# Tuning a minibinder against a BON domain

The target is a BON domain-containing protein from Betaproteobacteria, possibly just one domain of it. Its binding site is a largely helical surface with adjoining loops.

Target sequence: MAHQHGPGCQNRVSLKGSVTSVGIKVDDSIVTTRVKTALLSDADVKSLDIAVVTRNGEVQLSGFVDSQVQIDRANRLVEGVDGVSKVINELSIKK

Starting 82-residue minibinder: SLSRAERRARARALAKRLLRFISPSARVSDADRNELIDELRELAGGRETPEMRRARRLNPNRPEDRREFFPFMADEIERLAR

Predicted structure:
Amino acid sequence: MAHQHGPGCQNRVSLKGSVTSVGIKVDDSIVTTRVKTALLSDADVKSLDIAVVTRNGEVQLSGFVDSQVQIDRANRLVEGVDGVSKVINELSIKK
Amino acid sequence: SLSRAERRARARALAKRLLRFISPSARVSDADRNELIDELRELAGGRETPEMRRARRLNPNRPEDRREFFPFMADEIERLAR
């Protein structure tokens, strides 16, 4: 009974966080492409200067738009894109 | 020759077609790929660039080629839609 010891030890309970970070690393370039294409295809936001950066499925939007309606529209479009886990909206209204 | 309004409208339409192929479940035939690149070339003034020629040799159904093909198309459409 006392001959065998556990070389791997423990902390297997917290593996879900690590596996999630590694196992969910979706191709950020594909997600960025889907987001850019969705924004380009929408007539309501086509004239906006929106920069898109994707990191681990989290999409950051930055730049300037004309109104809060355009901010809300862009946010909804991006939230609906496959592979987007979170939207960090940093759009500003142009004055 | 295309007016700016017509070019923008066609660029928007091309983006919508491209979006239909980005889905992991979508299949992109050789004809689909070539039609997408042909429209891009027309919007860009008719000249085929080395990048377009390379894109014709990609298989967007393969993961490695998807990561090159779709970003290229999206970036060019964005440039032409301005």
């Amino acid at each position: 009974m006392a001959h065998q010891h556990g070389p791997g030890c423990q902390n297997r309970v917290s593996l879900k966080g690590s596996v999630t970070s590694v196992g969910i690393k979706v191709d950020d370039s594909i997600v960025t492409t889907r987001v850019k294409t969705a924004l380009l295809s929408d007539a309501d936001v086509k004239s906006l200067d929106i920069a898109v950066v994707t990191r681990n499925g989290e999409v950051q939007l930055s730049g300037f738009v004309d109104s809060q309606v355009q901010i809300d529209r862009a946010n909804r479009l991006v939230e609906g894109v496959d592979g987007v886990s979170k939207v960090i909206n940093e759009l500003s209204i142009k004055k | 020759s295309l007016s700016r309004a017509e070019r923008r409208a066609r660029a928007r339409a091309l983006a919508k077609r491209l979006l239909r192929f980005i889905s992991p479940s979508a299949r992109v035939s050789d004809a689909d790929r070539n039609e997408l690149i042909d429209e891009l070339r027309e919007l860009a003034g008719g000249r085929e660039t080395p990048e377009m020629r390379r894109a014709r040799r990609l298989n967007p159904n393969r993961p490695e080629d998807r990561r090159e093909f779709f970003p290229f198309m999206a970036d060019e459409i964005e440039r032409l839609a301005r």

The binder's helix 1 lies along target Thr33, Arg34, Thr37, Ala38, Leu40 and Ser41, while its helix 4 forms salt bridges with target Asp27 and Lys36. Every structure and verdict here comes from computed predictions of the interface, not from measurement.

Each variant is built from, and compared with, the current lead, initially the starting design. Residues belong to the binder unless marked as the target's.

## 1. Leu19→Ala/Pro71→Ile

With Leu19→Ala/Pro71→Ile, the design is expected to be a much weaker binder. In the lead, Leu19 rests on target Thr37 and Ala38, and Pro71 grazes target Ser29 and Thr33. The variant has no reliable docking, and neither mutation can be blamed alone.

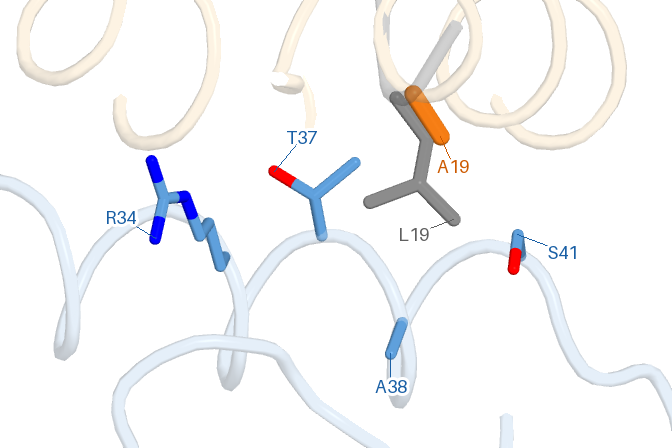
Leu19→Ala overlaid on the earlier pose near target Thr37 and Ala38, with the old side chain gray, the new one orange and target residues blue. Throughout, dashed lines are the polar contacts of just the one model drawn; some don't hold up in repeat predictions, and the text doesn't count them.

## 2. Ile22→His

Ile22→His is expected to give a weaker binder. Ile22, in helix 1, lies against target Thr33 and Arg34, whereas histidine yields no dependable complex. A flat, polar ring probably substitutes poorly for branched hydrocarbon here.

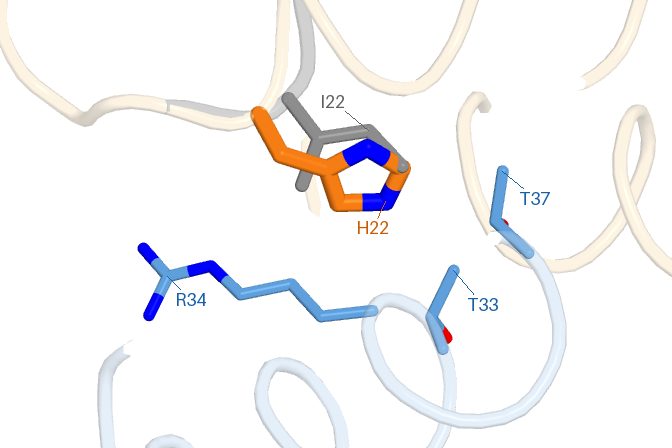
Ile22→His beside target Thr33, Arg34 and Thr37.

## 3. Glu78→Asp

Shortening Glu78 to Asp is expected to weaken binding. The helix 4 glutamate leans on target Leu40, but the aspartate variant cannot be placed with confidence. Charge is preserved, which points to reach as the problem.

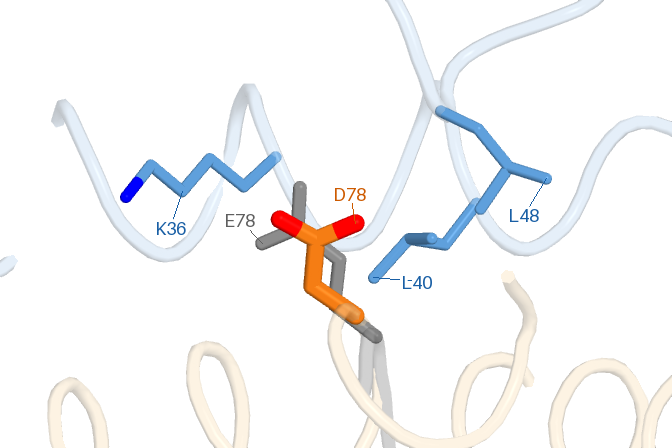
Glu78→Asp near target Lys36, Leu40 and Leu48.

## 4. Arg67→Leu

The Arg67→Leu variant is expected to be a stronger binder and becomes the current lead. Arg67, in helix 4, touches target Ile30 and pairs with target Asp27; leucine keeps only the Ile30 contact. In this setting, hydrophobic packing may outweigh a salt bridge.

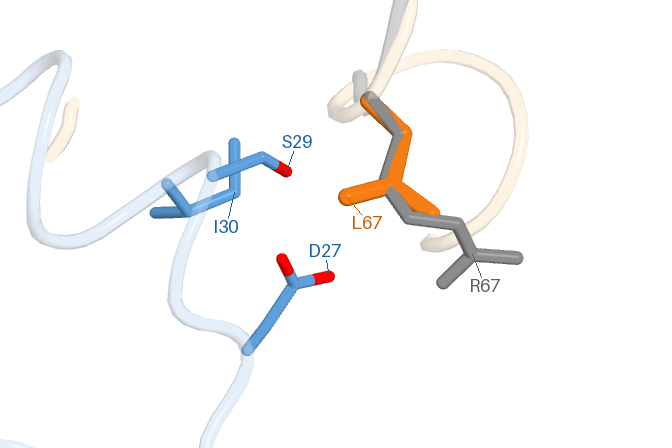
Arg67→Leu near target Asp27 and Ile30.

## 5. Leu18→Ala

Leu18→Ala makes for a much weaker predicted binder. Leu18 covers target Thr37 from helix 1, and without it no convincing pose emerges. Alanine's methyl group is presumably too short to reach the threonine.

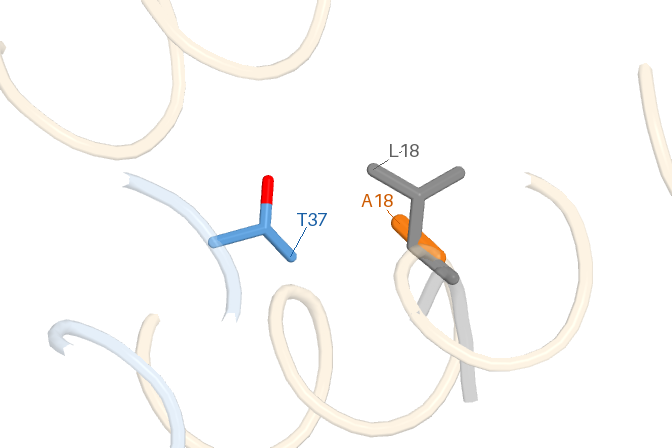
Leu18→Ala beside target Thr37.

## 6. Leu18→Phe

Leu18→Phe is expected to give a far weaker binder. Docking again becomes uncertain once the leucine over target Thr37 is replaced. Since smaller and larger hydrophobic residues both fare badly, the position appears to select for shape.

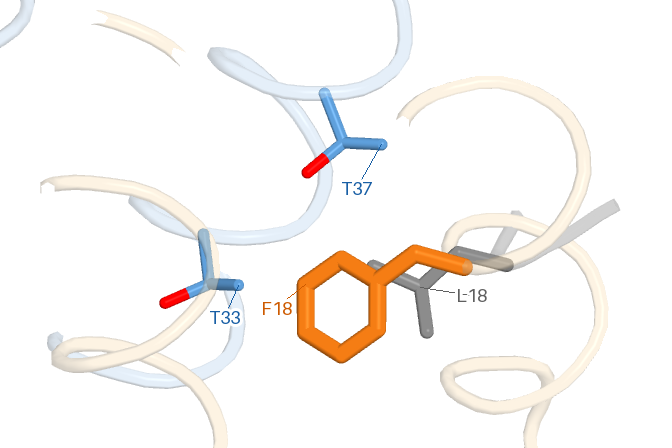
Leu18→Phe near target Thr33 and Thr37.

## 7. Glu78→Asp

Made in the Leu67 lead, Glu78→Asp is expected to produce a much weaker binder. Here Glu78 both touches target Leu40 and forms a salt bridge with target Lys36. Aspartate again leaves the pose unresolved, consistent with a need for glutamate's extra methylene.

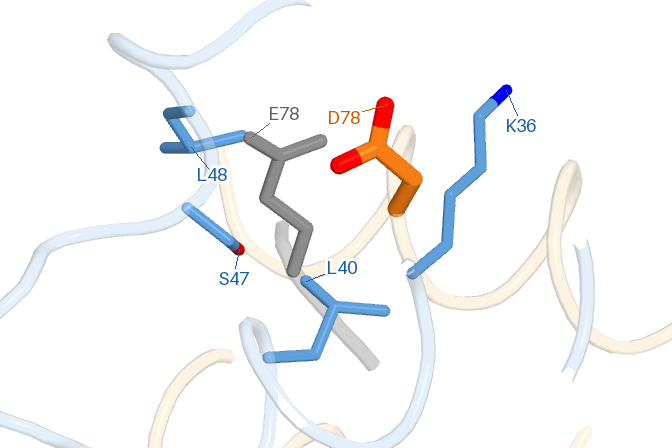
Glu78→Asp near target Lys36, Leu40 and Leu48.

## 8. Ala15→Gly

Ala15→Gly greatly weakens predicted binding. Ala15 nestles against target Leu40 and Ser41, while the glycine variant lacks a trustworthy pose. Glycine removes the methyl group and tends to loosen helices, and either effect could matter.

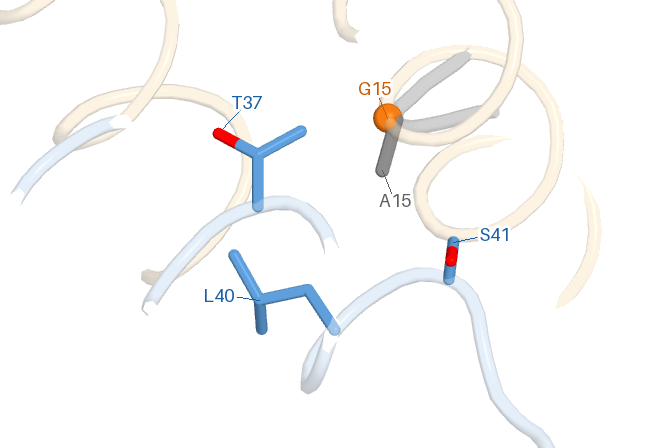
Ala15→Gly overlaid on the earlier pose near target Leu40 and Ser41.

## 9. Arg12→Gly/Leu67→Phe

Together, Arg12→Gly/Leu67→Phe are expected to make a much weaker binder. Arg12, in helix 1, lies on target Ser41 and Ala43, and Leu67 on target Ile30. The variant does not dock reliably; lost packing, a loosened helix or an ill-fitting ring could each contribute.

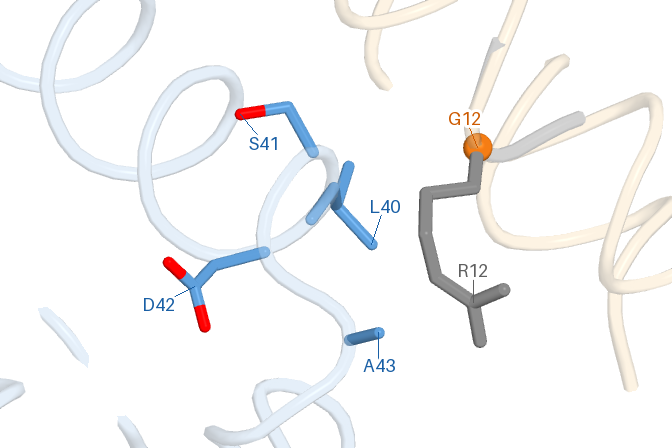
Arg12→Gly overlaid on the earlier pose near target Ser41 and Ala43.

## 10. Lys16→Gln

Lys16→Gln leaves predicted binding essentially unchanged, so the lead stays. Glutamine retains lysine's contact with target Ser41 and adds a hydrogen bond to its backbone. That bond may merely replace one with water.

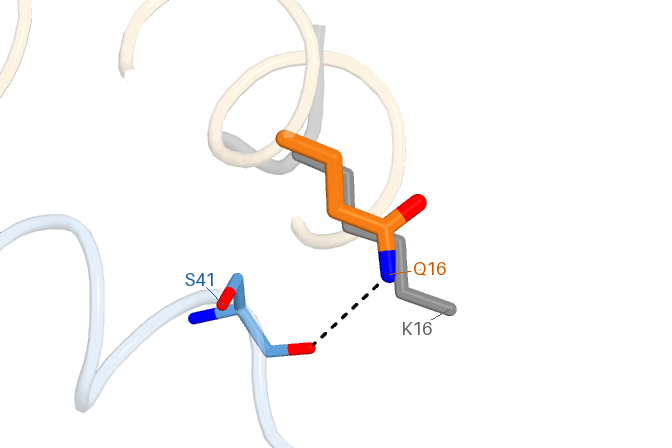
Lys16→Gln beside target Ser41.

## 11. Leu19→Ala

On its own, Leu19→Ala is expected to be a far weaker binder. Removing the leucine that covers target Thr37 and Ala38 leaves no credible complex. This loss could suffice to explain variant 1, though Pro71→Ile remains untested alone.

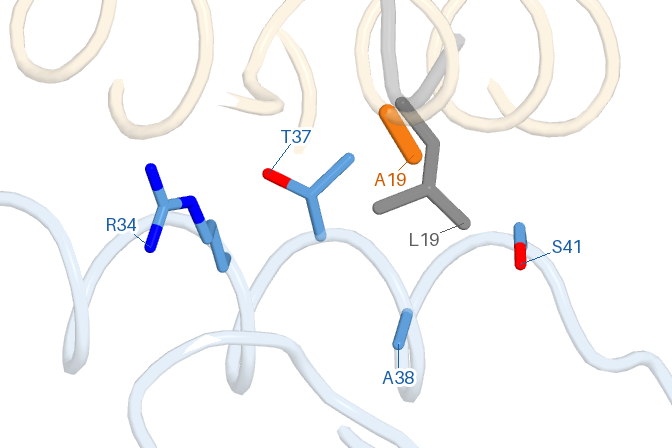
Leu19→Ala overlaid on the earlier pose near target Thr37 and Ala38.

## 12. Ala81→Met

Ala81→Met gives what is expected to be a stronger binder, and is carried forward. Near the end of helix 4, alanine only brushes target Leu48, whereas methionine settles against target Leu40 and Leu48. Pro71 also gains contact with target Thr33. The long, flexible side chain plausibly buries hydrophobic surface that alanine leaves open.

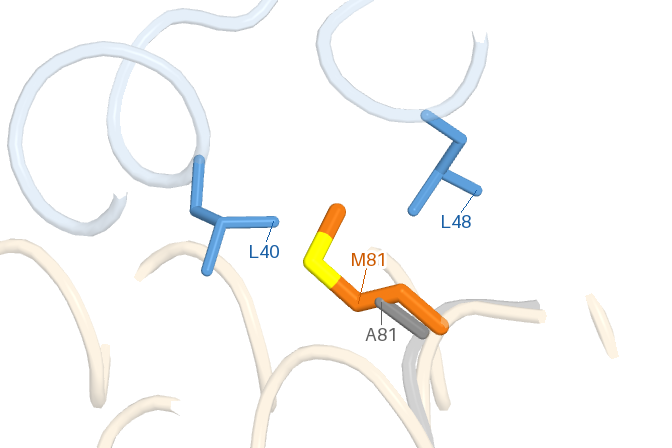
Ala81→Met beside target Leu40 and Leu48.

## 13. Phe70→Thr

A weaker binder is expected from Phe70→Thr. In this lead the helix 4 ring rests on target Ile30; threonine only skims target Thr33. Arg12 gains contact with target Asp42, and Arg66 no longer sits near the like charge of target Arg34, but these shifts apparently cannot offset losing the ring.

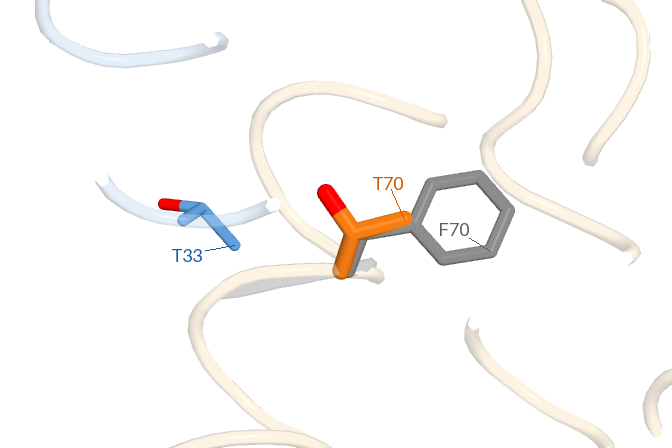
Phe70→Thr near target Thr33, with the old binder overlaid on the new pose.

## 14. Phe21→Ala/Leu67→Arg

Phe21→Ala/Leu67→Arg is expected to be a much stronger binder and takes over as the current lead. Position 21, in helix 1, has no persistent target contact before or after. Leu67 now only grazes target Ile30, and arginine restores the salt bridge to target Asp27. Meanwhile, Pro71 loses its contact with target Thr33, and Glu78 its bridge to target Lys36.

These contacts do not explain so large a gain, especially as leucine outperformed arginine in variant 4. Ala21 might alter the binder's own packing, but neither mutation is isolated in this background.

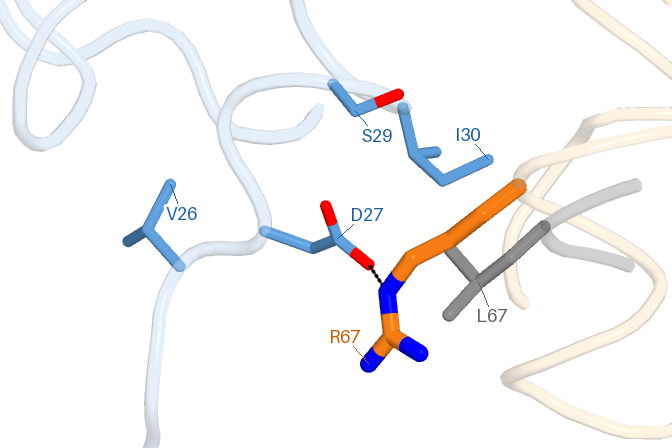
Leu67→Arg near target Asp27 and Ile30.

## 15. Ala15→Arg

With Ala15→Arg, a far weaker binder is expected. The close contact with target Leu40 and Ser41 gives way to an uncertain pose. Taken with the glycine result, this suggests a tight space that suits a methyl group.

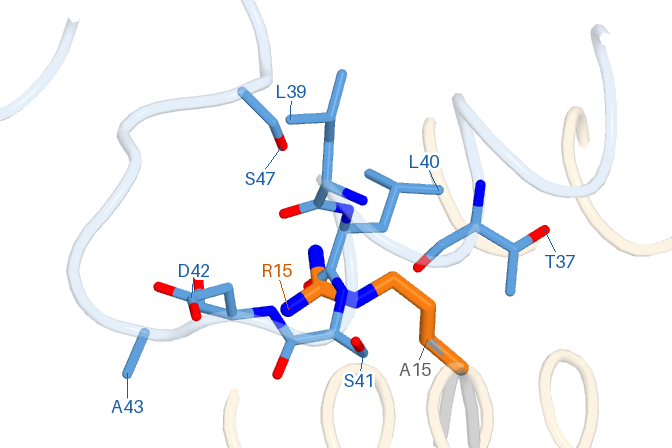
Ala15→Arg overlaid on the earlier pose near target Leu40 and Ser41.

## 16. Arg66→Trp/Phe70→Glu

The Arg66→Trp/Phe70→Glu pair is expected to weaken binding sharply. Trp66 removes the like charge near target Arg34 but makes no lasting contact. Glu70 forms a salt bridge with that arginine, where Phe70 only brushed target Thr33. Ile22, however, loses contact with target Ile30. Better charge pairing may not repay disturbed packing, though the two mutations cannot be separated.

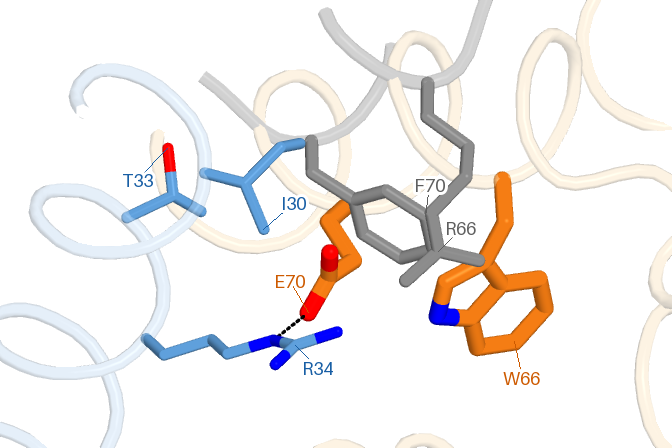
Phe70→Glu and Arg66→Trp near target Ile30, Thr33 and Arg34.

## 17. Ile37→Val

Ile37→Val is expected to bind about as well as the lead and is not kept. Neither side chain at this helix 2 position steadily touches the target. Glu78 regains its bridge to target Lys36, with no evident benefit.

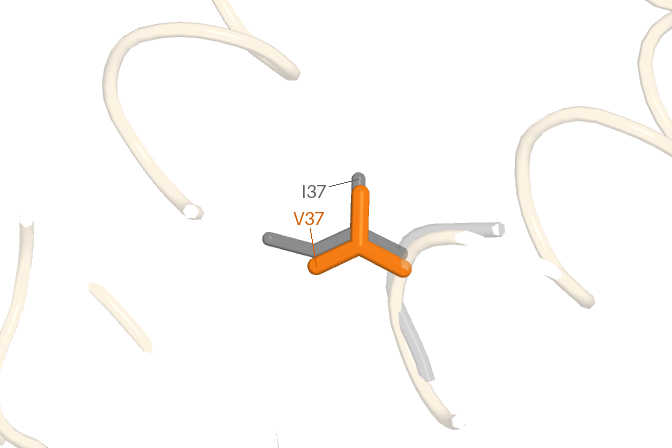
Ile37→Val, with no target residue close enough to draw.

## 18. Leu19→Asn/Ala74→Thr

Leu19→Asn/Ala74→Thr gives a comparable predicted binder and is not adopted. The pose, however, changes. Leu19 covered target Thr37 and Ala38; Asn19 instead touches target Thr32 and Thr33 and hydrogen-bonds with target Ser29, Thr33 and Lys36, largely through backbone atoms. Ala74, in helix 4, grazed target Thr33, Thr37 and Leu40, whereas Thr74 lies against target Ile30, Thr33 and Arg34. The tie therefore does not show that asparagine suits the original arrangement.

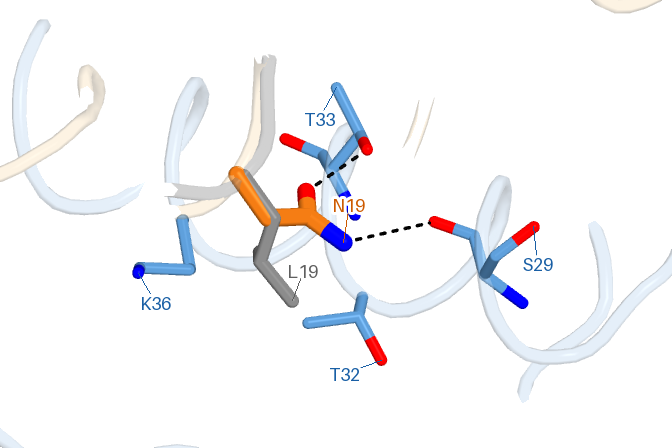
Leu19→Asn near target Ser29, Thr32, Thr33 and Lys36, with the old binder overlaid on the new pose.

## 19. Arg8→Glu

Arg8→Glu makes no appreciable difference to predicted binding and is left out. Arg8, early in helix 1, only skims target Leu48, and glutamate has no regular contact. The position is probably too peripheral for charge reversal to matter.

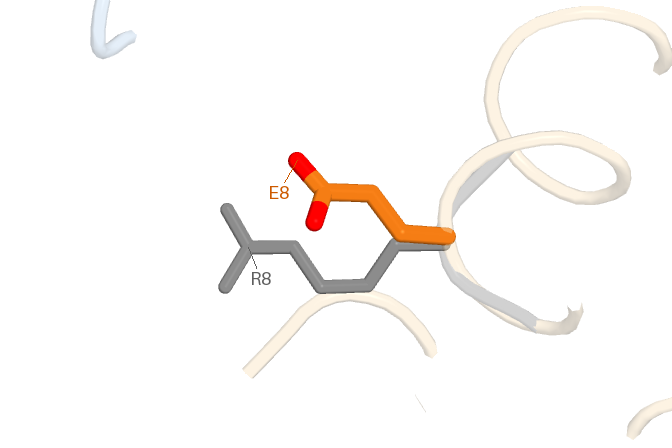
Arg8→Glu with the old binder overlaid on the new pose and no target residue close enough to draw.

## What this target wants from a binder

The best design is variant 14, which differs from the start by Phe21→Ala/Ala81→Met. It has a confidently modelled interface and is expected to be a much stronger binder than the starting design.

Final sequence: SLSRAERRARARALAKRLLRAISPSARVSDADRNELIDELRELAGGRETPEMRRARRLNPNRPEDRREFFPFMADEIERLMR

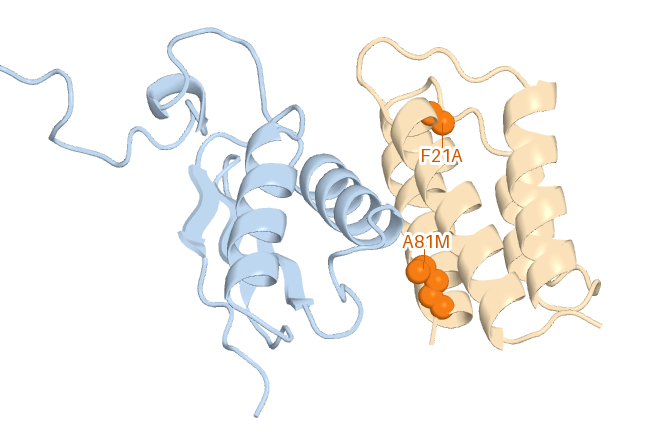
The final complex, with the target pale blue, the binder pale orange and side chains that differ from the start as orange spheres.

The predictions favor a closely fitted hydrophobic face on helix 1: small Ala15 against target Leu40 and Ser41, Leu18 and Leu19 over target Thr37, and branched Ile22 against target Ile30, Thr33 and Arg34. On helix 4, they favor glutamate's length at 78, methionine at 81 beside target Leu40, and phenylalanine at 70.

Asp75 and Arg67 supply salt bridges to target Lys36 and Asp27, although Asp75 is never varied and Arg67's advantage appears only alongside Ala21. Positions 8, 16 and 37 tolerate the substitutions tried.

In this pose, the predictions argue against shrinking or enlarging residues 15 and 18, truncating Leu19, shortening Glu78 or putting histidine at 22. They also caution against trading hydrophobic packing for new polar contacts.